# Designing a minibinder for a helix-turn-helix protein

The target was a helix-turn-helix domain-containing protein from Gammaproteobacteria, possibly represented by just one domain.

Target sequence: MTFNDWVDDVGGIKPAADLLGEKPRSVRSWYHAERAPRQRSAKNIIEKSGYRVDWSGIYQPIETARVKAEAPA

Starting minibinder, 72 residues: MSITPESLKEKVKEELKKLREKRGDIFSPEELLGIAFARVLSSNPEYKRHFSQKELMDIIFELFEELEKEEQ

Modelled complex:
Amino acid sequence: MTFNDWVDDVGGIKPAADLLGEKPRSVRSWYHAERAPRQRSAKNIIEKSGYRVDWSGIYQPIETARVKAEAPA
Amino acid sequence: MSITPESLKEKVKEELKKLREKRGDIFSPEELLGIAFARVLSSNPEYKRHFSQKELMDIIFELFEELEKEEQ
Repeated sequence: MTFNDWVDDVGGIKPAADLLGEKPRSVRSWYHAERAPRQRSAKNIIEKSGYRVDWSGIYQPIETARVKAEAPA
Repeated sequence: MSITPESLKEKVKEELKKLREKRGDIFSPEELLGIAFARVLSSNPEYKRHFSQKELMDIIFELFEELEKEEQ
């Protein structure tokens, strides 16, 4: 599943941040695909989700959002 | 061709070079690596069948450390 799906499943940005031990502002940035988490944070996300979030679920949303923003239709 | 951590790392390095050329201005180096890895796994699904998610994570973090040392 994507990181966004997992955040929604656990109840939103604040609950997700609490589960991860990450700042809500960081989780918000990742959730909105504003930037990718650092590799250590990506590992934490995958582990804390019980491996339900995978590498593609973190980075594909970032690529999609950034490419769409560069080529608005 | 063998399904090994080394072969996966080499494919990711190749994809990273392509991505840096095409999209290096819109992604950070860390983002490019993550995207390259995701693309390689999508194009080469045998790695997902051979390695666990934990093993795949270990491989990407090893590669990240190797690339950081090369940039010194």

The target's largely helical site combined aromatic residues (Y51, W55, Y59) with polar Q39, basic R35, R38, K43 and R66, and acidic E63. The binder met it mainly through helices 2 and 4, the end of helix 1 and the following loop.

Nothing here was measured: the structures were predicted, and every binding outcome was inferred from them. Each variant was built from and compared with the working design, the best found up to that point.

## 1. R23L/S28D

R23L/S28D increased predicted affinity and became the working design. In helix 1, leucine gave up arginine's salt bridge to target E63 but lay against E63 and V67. In the loop, aspartate paired with target R35, where serine had no steady partner. An acid plausibly suited this basic patch, though either change could have supplied the gain.

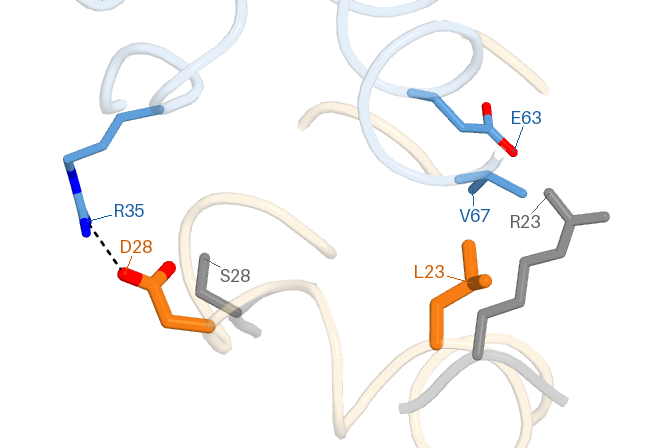
R23L/S28D, with old side chains in gray, new ones in orange, and target R35, E63 and V67 in blue. Here and below, any dashes link polar atoms that lie close in one sampled model; the text counts only contacts that most of the models share.

## 2. G34Q/I35L/A38Y

With G34Q/I35L/A38Y, all in helix 2, predicted affinity decreased sharply. Glycine and alanine had only grazed the target, whereas glutamine hydrogen-bonded to target P37, Q39 and Y59, and tyrosine covered S56, Y59, Q60 and E63. Leucine exchanged target Y59 for V67. Binder L23 and I26 lost contacts, so the added bulk may have disturbed how the binder sat.

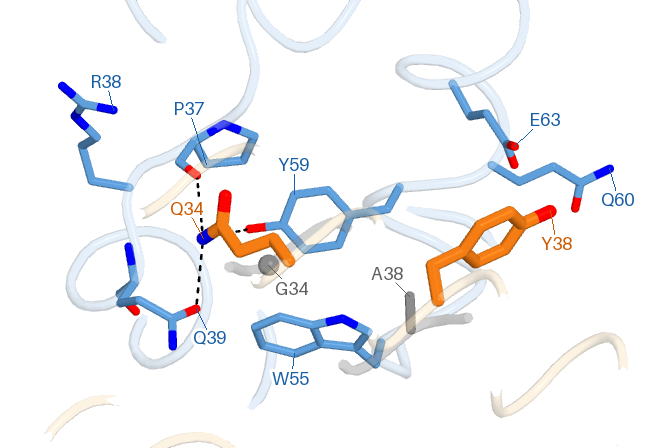
A38Y and G34Q among target P37, Q39, W55, Y59, Q60 and E63.

## 3. L33I/M57R

L33I/M57R decreased predicted affinity. In helix 4, methionine had rested on target K43, I46, E47 and W55. Arginine formed a salt bridge to target E47 and a hydrogen bond to Y51 but left I46 and W55, while I33 drew back from target Q39. The polar bonds may not have repaid the lost packing.

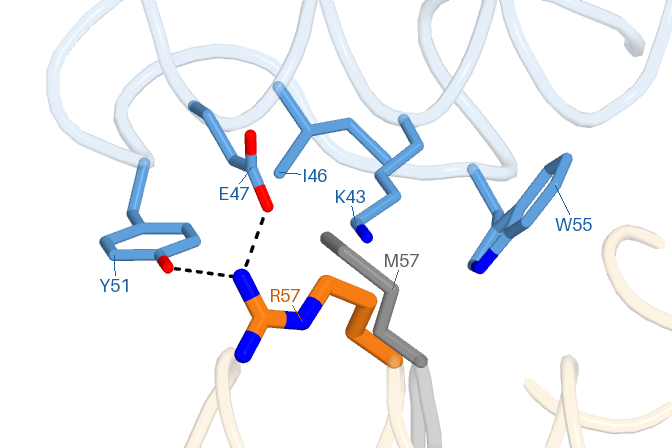
M57R beside target K43, I46, E47, Y51 and W55.

## 4. E31W/L33N/F64S

For E31W/L33N/F64S, predicted affinity decreased. In helix 2, E31 had formed salt bridges with target R35 and R66 and a hydrogen bond to the A36 backbone. Tryptophan offered only packing, and binder D28 also lost its salt bridge, so weaker charge pairing was a possible cause. Both N33 and S64 merely brushed target Q39.

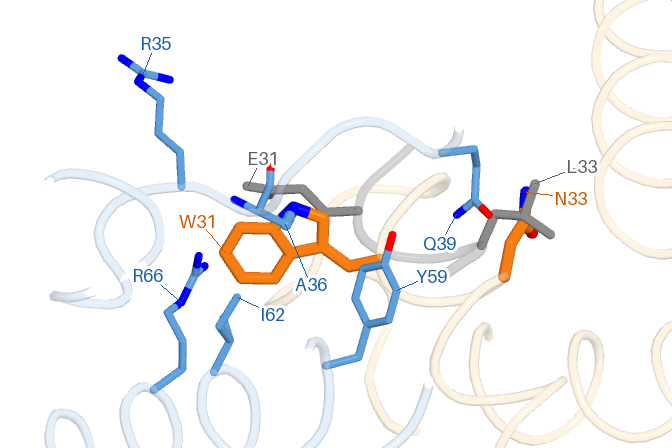
E31W and L33N near target R35, A36, Q39, I62 and R66.

## 5. E31T/I35M/M57I

E31T/I35M/M57I left predicted affinity about the same and was not adopted. Threonine lost glutamate's polar bonds but still touched target A36, methionine added target I62, and isoleucine kept only target K43. Gains and losses may have cancelled; the salt bridges of binder E31 were apparently dispensable in this combination.

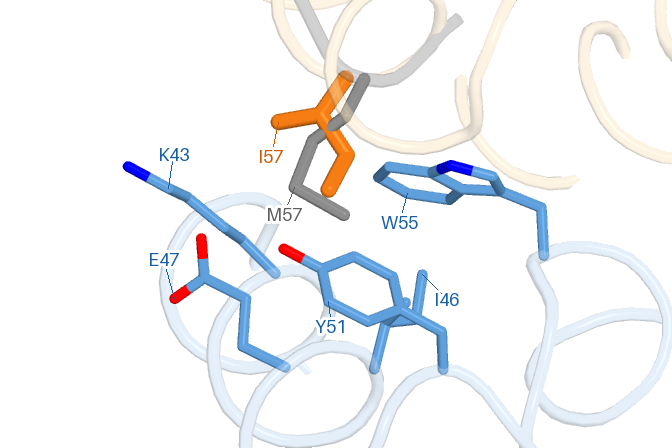
M57I with target K43, I46, E47, Y51 and W55.

## 6. F27W/I35E

F27W/I35E brought a decrease in predicted affinity. The loop phenylalanine had leaned on target E63 and R66, but the larger tryptophan found no lasting contact. E35 paired with target R66 in place of packing against Y59 and E63, and binder I26 lost its hold on that arginine. Together, these shifts suggested a poorer fit around the loop.

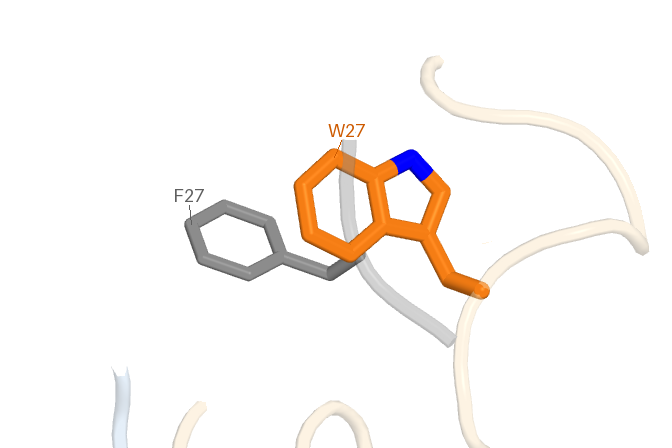
F27W, with the old binder laid onto the new pose and no target residue near enough to draw.

## 7. P29D/I35M/Q53M

After P29D/I35M/Q53M, predicted affinity increased, and all three changes were carried forward. In helix 4, M53 lost glutamine's hydrogen bond to the target Y51 backbone but touched both Y51 and W55; binder L56 also reached that tryptophan. M35 kept isoleucine's partners, and position 29 still had none. Better nonpolar coverage of target W55 was a plausible explanation.

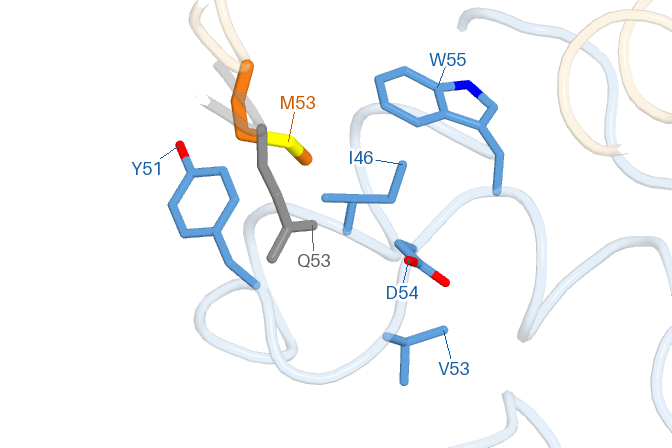
Q53M beside target I46, Y51, D54 and W55.

## 8. I26M/E31K/L56F

I26M/E31K/L56F decreased predicted affinity. M26 and F56 kept the partners of the residues they replaced. Lysine, however, lost the salt bridge to target R35 and the hydrogen bond to A36, while binder D28 parted from target R38. Placing a positive charge beside this basic loop was the likeliest cost.

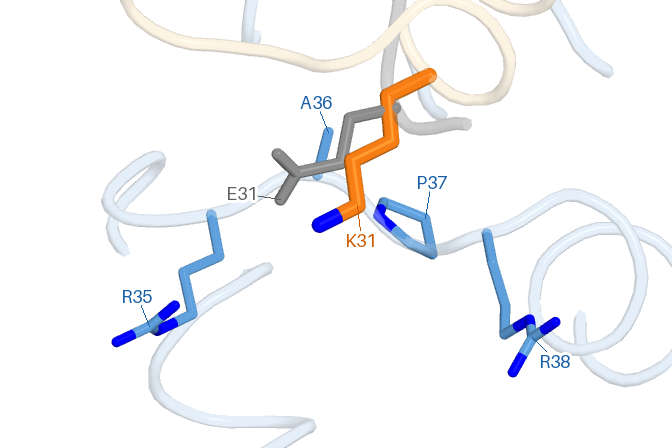
E31K next to target R35, A36, P37 and R38.

## 9. D28S/F61M

D28S/F61M produced a large decrease in predicted affinity. Serine removed the binder loop's salt bridge to target R38, and binder E31 lost its own to target R35. In helix 4, methionine retained target Q39 and K43 but lost R40. Weakening two separate regions together may explain the size of the drop.

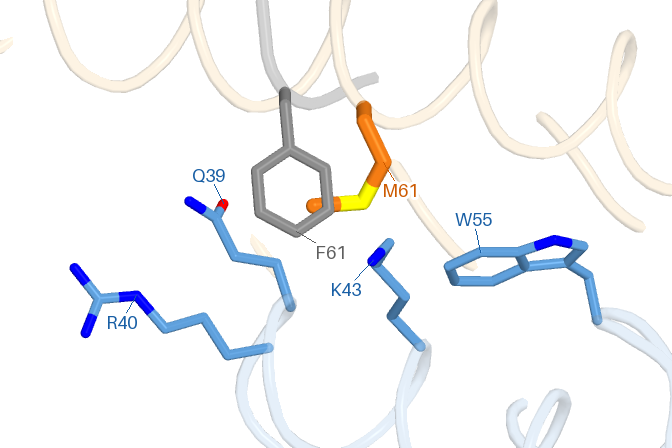
F61M with target Q39, R40, K43 and W55.

## 10. K22N/A38D/L41Q

With K22N/A38D/L41Q, predicted affinity decreased. In helix 2, aspartate gained hydrogen bonds to target S56 and Q60, but glutamine nearly lost leucine's contact with target W55. Position 22 stayed off the interface. Polar groups pay to shed water, which may have made them poor partners for this aromatic surface.

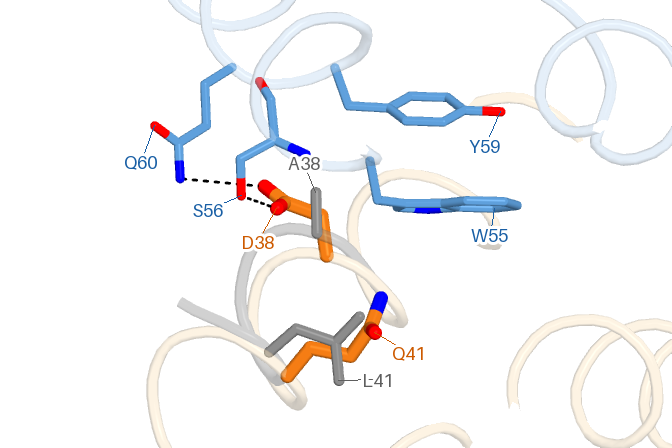
A38D and L41Q facing target W55, S56, Y59 and Q60.

## 11. K22G/F27Y/L33Y

K22G/F27Y/L33Y decreased predicted affinity steeply. F27 had nestled among target R35, A36, I62 and R66; tyrosine kept only I62 and hydrogen-bonded to the target A33 backbone. G22 and Y33 made only glancing contact. The hydroxyl at position 27 may have displaced the ring, although glycine could also have destabilized helix 1.

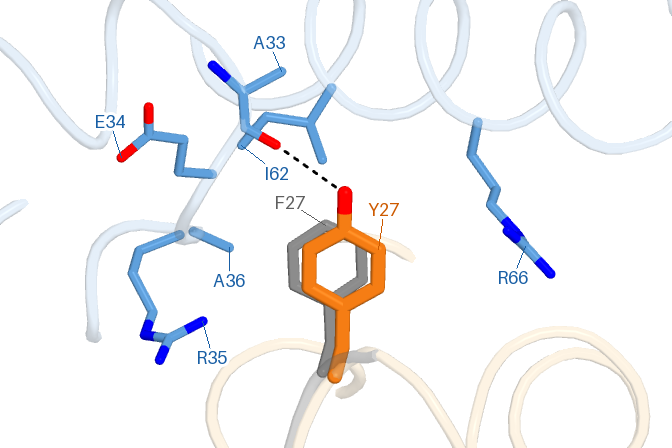
F27Y among target A33, R35, A36, I62 and R66.

## 12. M53T/M57I/I60M

M53T/M57I/I60M, all in helix 4, increased predicted affinity and became the working design. Threonine preserved contact with target Y51 and W55, isoleucine kept target K43 and W55 while losing I46, and methionine extended from target Q39 to W55. All three now touched that tryptophan, which may have improved the fit, but no change was isolated.

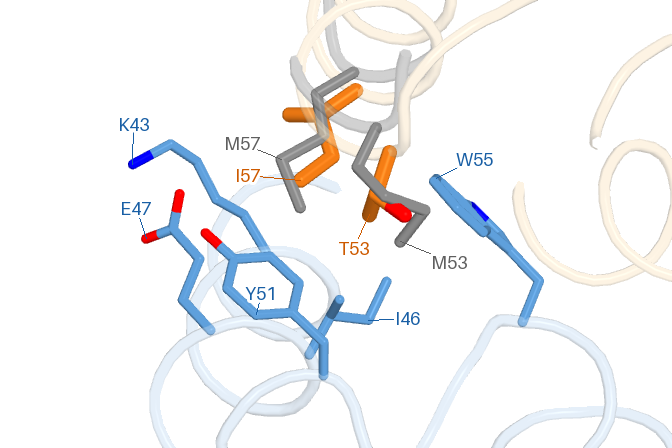
M57I and M53T near target K43, I46, Y51 and W55.

## 13. L16F/K54E/F61M

For L16F/K54E/F61M, predicted affinity decreased. Positions 16 and 54 had no stable target partner before or after. Methionine held target Q39 but lost K43, perhaps for want of a broad ring. Farther away, binder F27 and E31 also lost contacts, including those with target R35.

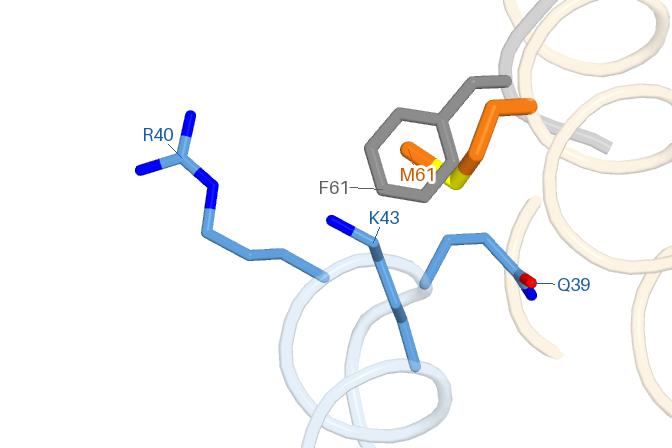
F61M beside target Q39, R40 and K43.

## 14. P5A/Y47F/F61M

P5A/Y47F/F61M also decreased predicted affinity. Positions 5 and 47 lay outside the interface, and the only contact lost was between position 61 and target K43. This was the clearest suggestion that phenylalanine mattered there, though the other changes could have affected the binder's fold.

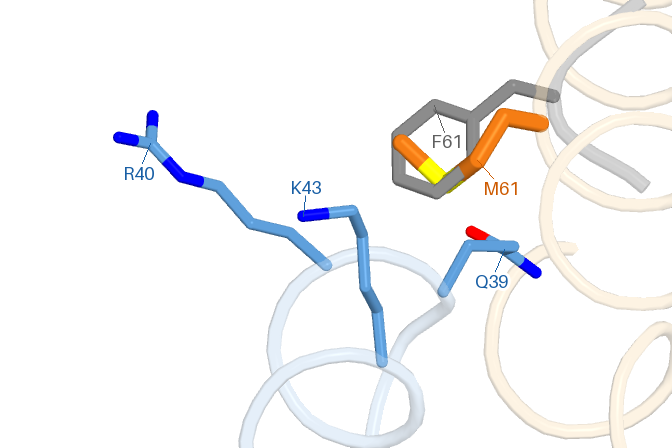
F61M shown with target Q39, R40 and K43.

## 15. T53P/K54E/E70A

T53P/K54E/E70A, in helix 4, led to a decrease in predicted affinity. Glutamate gained a hydrogen bond to target Y51, and position 70 remained unengaged. Proline lost target W55, as did binder L56. Reduced coverage of that ring, perhaps through proline's backbone constraints, may have outweighed the new bond.

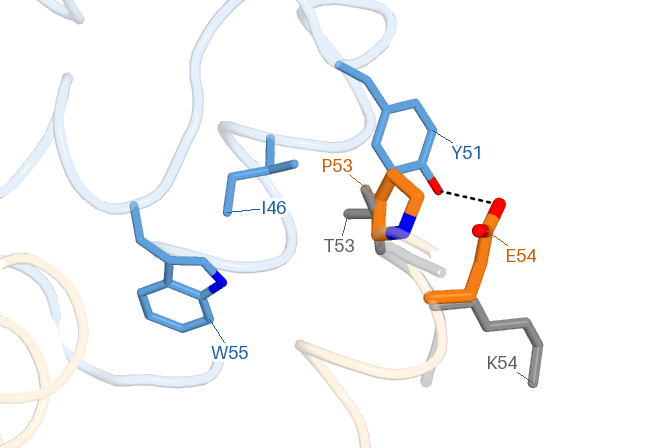
T53P and K54E near target I46, Y51 and W55.

## 16. E30R/L33N/F61W

With E30R/L33N/F61W, predicted affinity decreased. In helix 2, arginine replaced a salt bridge to target R38 with closely placed like charges, and asparagine lost target Q39. Tryptophan kept target Q39 but traded K43 for R40. Repulsion and lost packing could both have contributed.

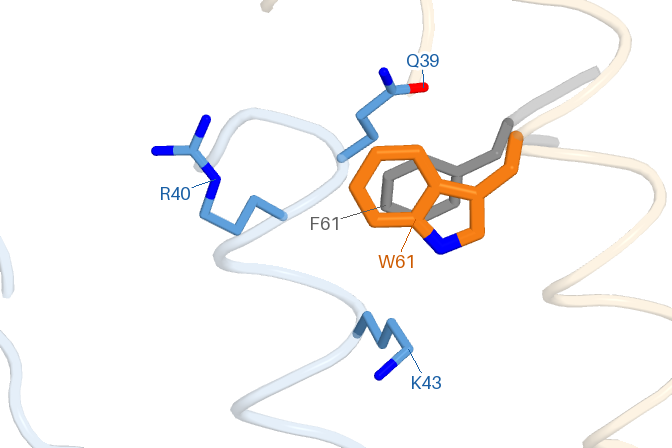
F61W beside target Q39, R40 and K43.

## 17. E30L/M35L/L41I

E30L/M35L/L41I greatly decreased predicted affinity. In helix 2, E30 had paired with target R38, M35 had touched target Y59, and L41 had rested on target W55. The variant could not be placed reliably on the target, so its contacts could not explain the result.

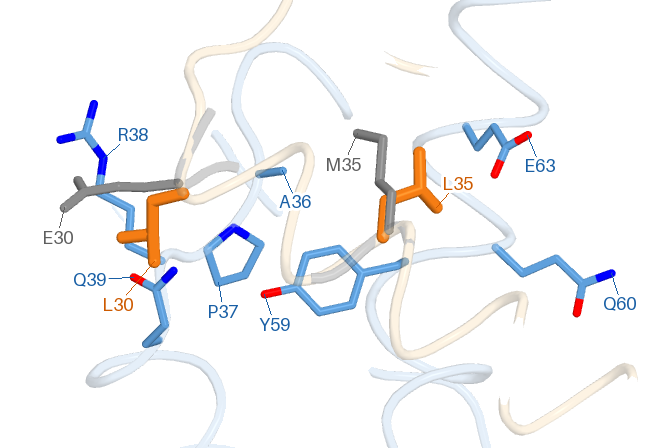
E30L and M35L, with the variant laid onto the earlier design's pose, near target R38, Q39, Y59 and E63.

## What the predictions favored

Variant 12 was the best overall, with predicted affinity far above that of the start. Its net changes were R23L/S28D/P29D/I35M/Q53T/M57I/I60M.

Final design: MSITPESLKEKVKEELKKLREKLGDIFDDEELLGMAFARVLSSNPEYKRHFSTKELIDIMFELFEELEKEEQ

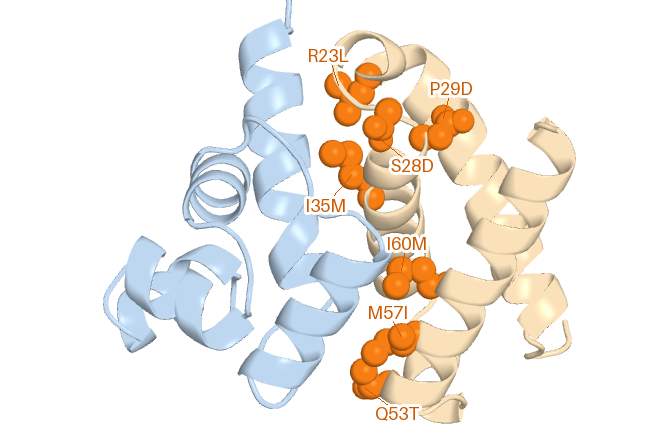
The final complex, with the target in pale blue, the binder in pale orange, and side chains that differ from the start as orange spheres.

Because changes came in groups, preferences at single positions remained inferences. The predictions favored a mostly nonpolar cradle for target W55, formed by binder F37, A38, L41, T53, L56, I57 and M60, with M35 against target Y59. Phenylalanine was preferred on both flanks: binder F27 against target R35, A36, I62 and R66, and binder F61 against target Q39 and K43. Nonpolar L23 and I26 in the binder covered target V67, R66 and E70, while binder L33 and F64 met target Q39.

The target's basic loop favored acids, with binder D28 and E30 facing target R38 and binder E31 facing target R35, although threonine at 31 was tolerated in one combination. Binder R39 and K48 added salt bridges to target E63 and D54.

On the binder, the predictions argued against positive charge at 30 or 31, larger side chains at 34 and 38, and replacing F27, L33, L41 or F61. Extra hydrogen bonds repeatedly accompanied lower predicted affinity; the favored design combined well-fitted nonpolar packing with complementary charges around it.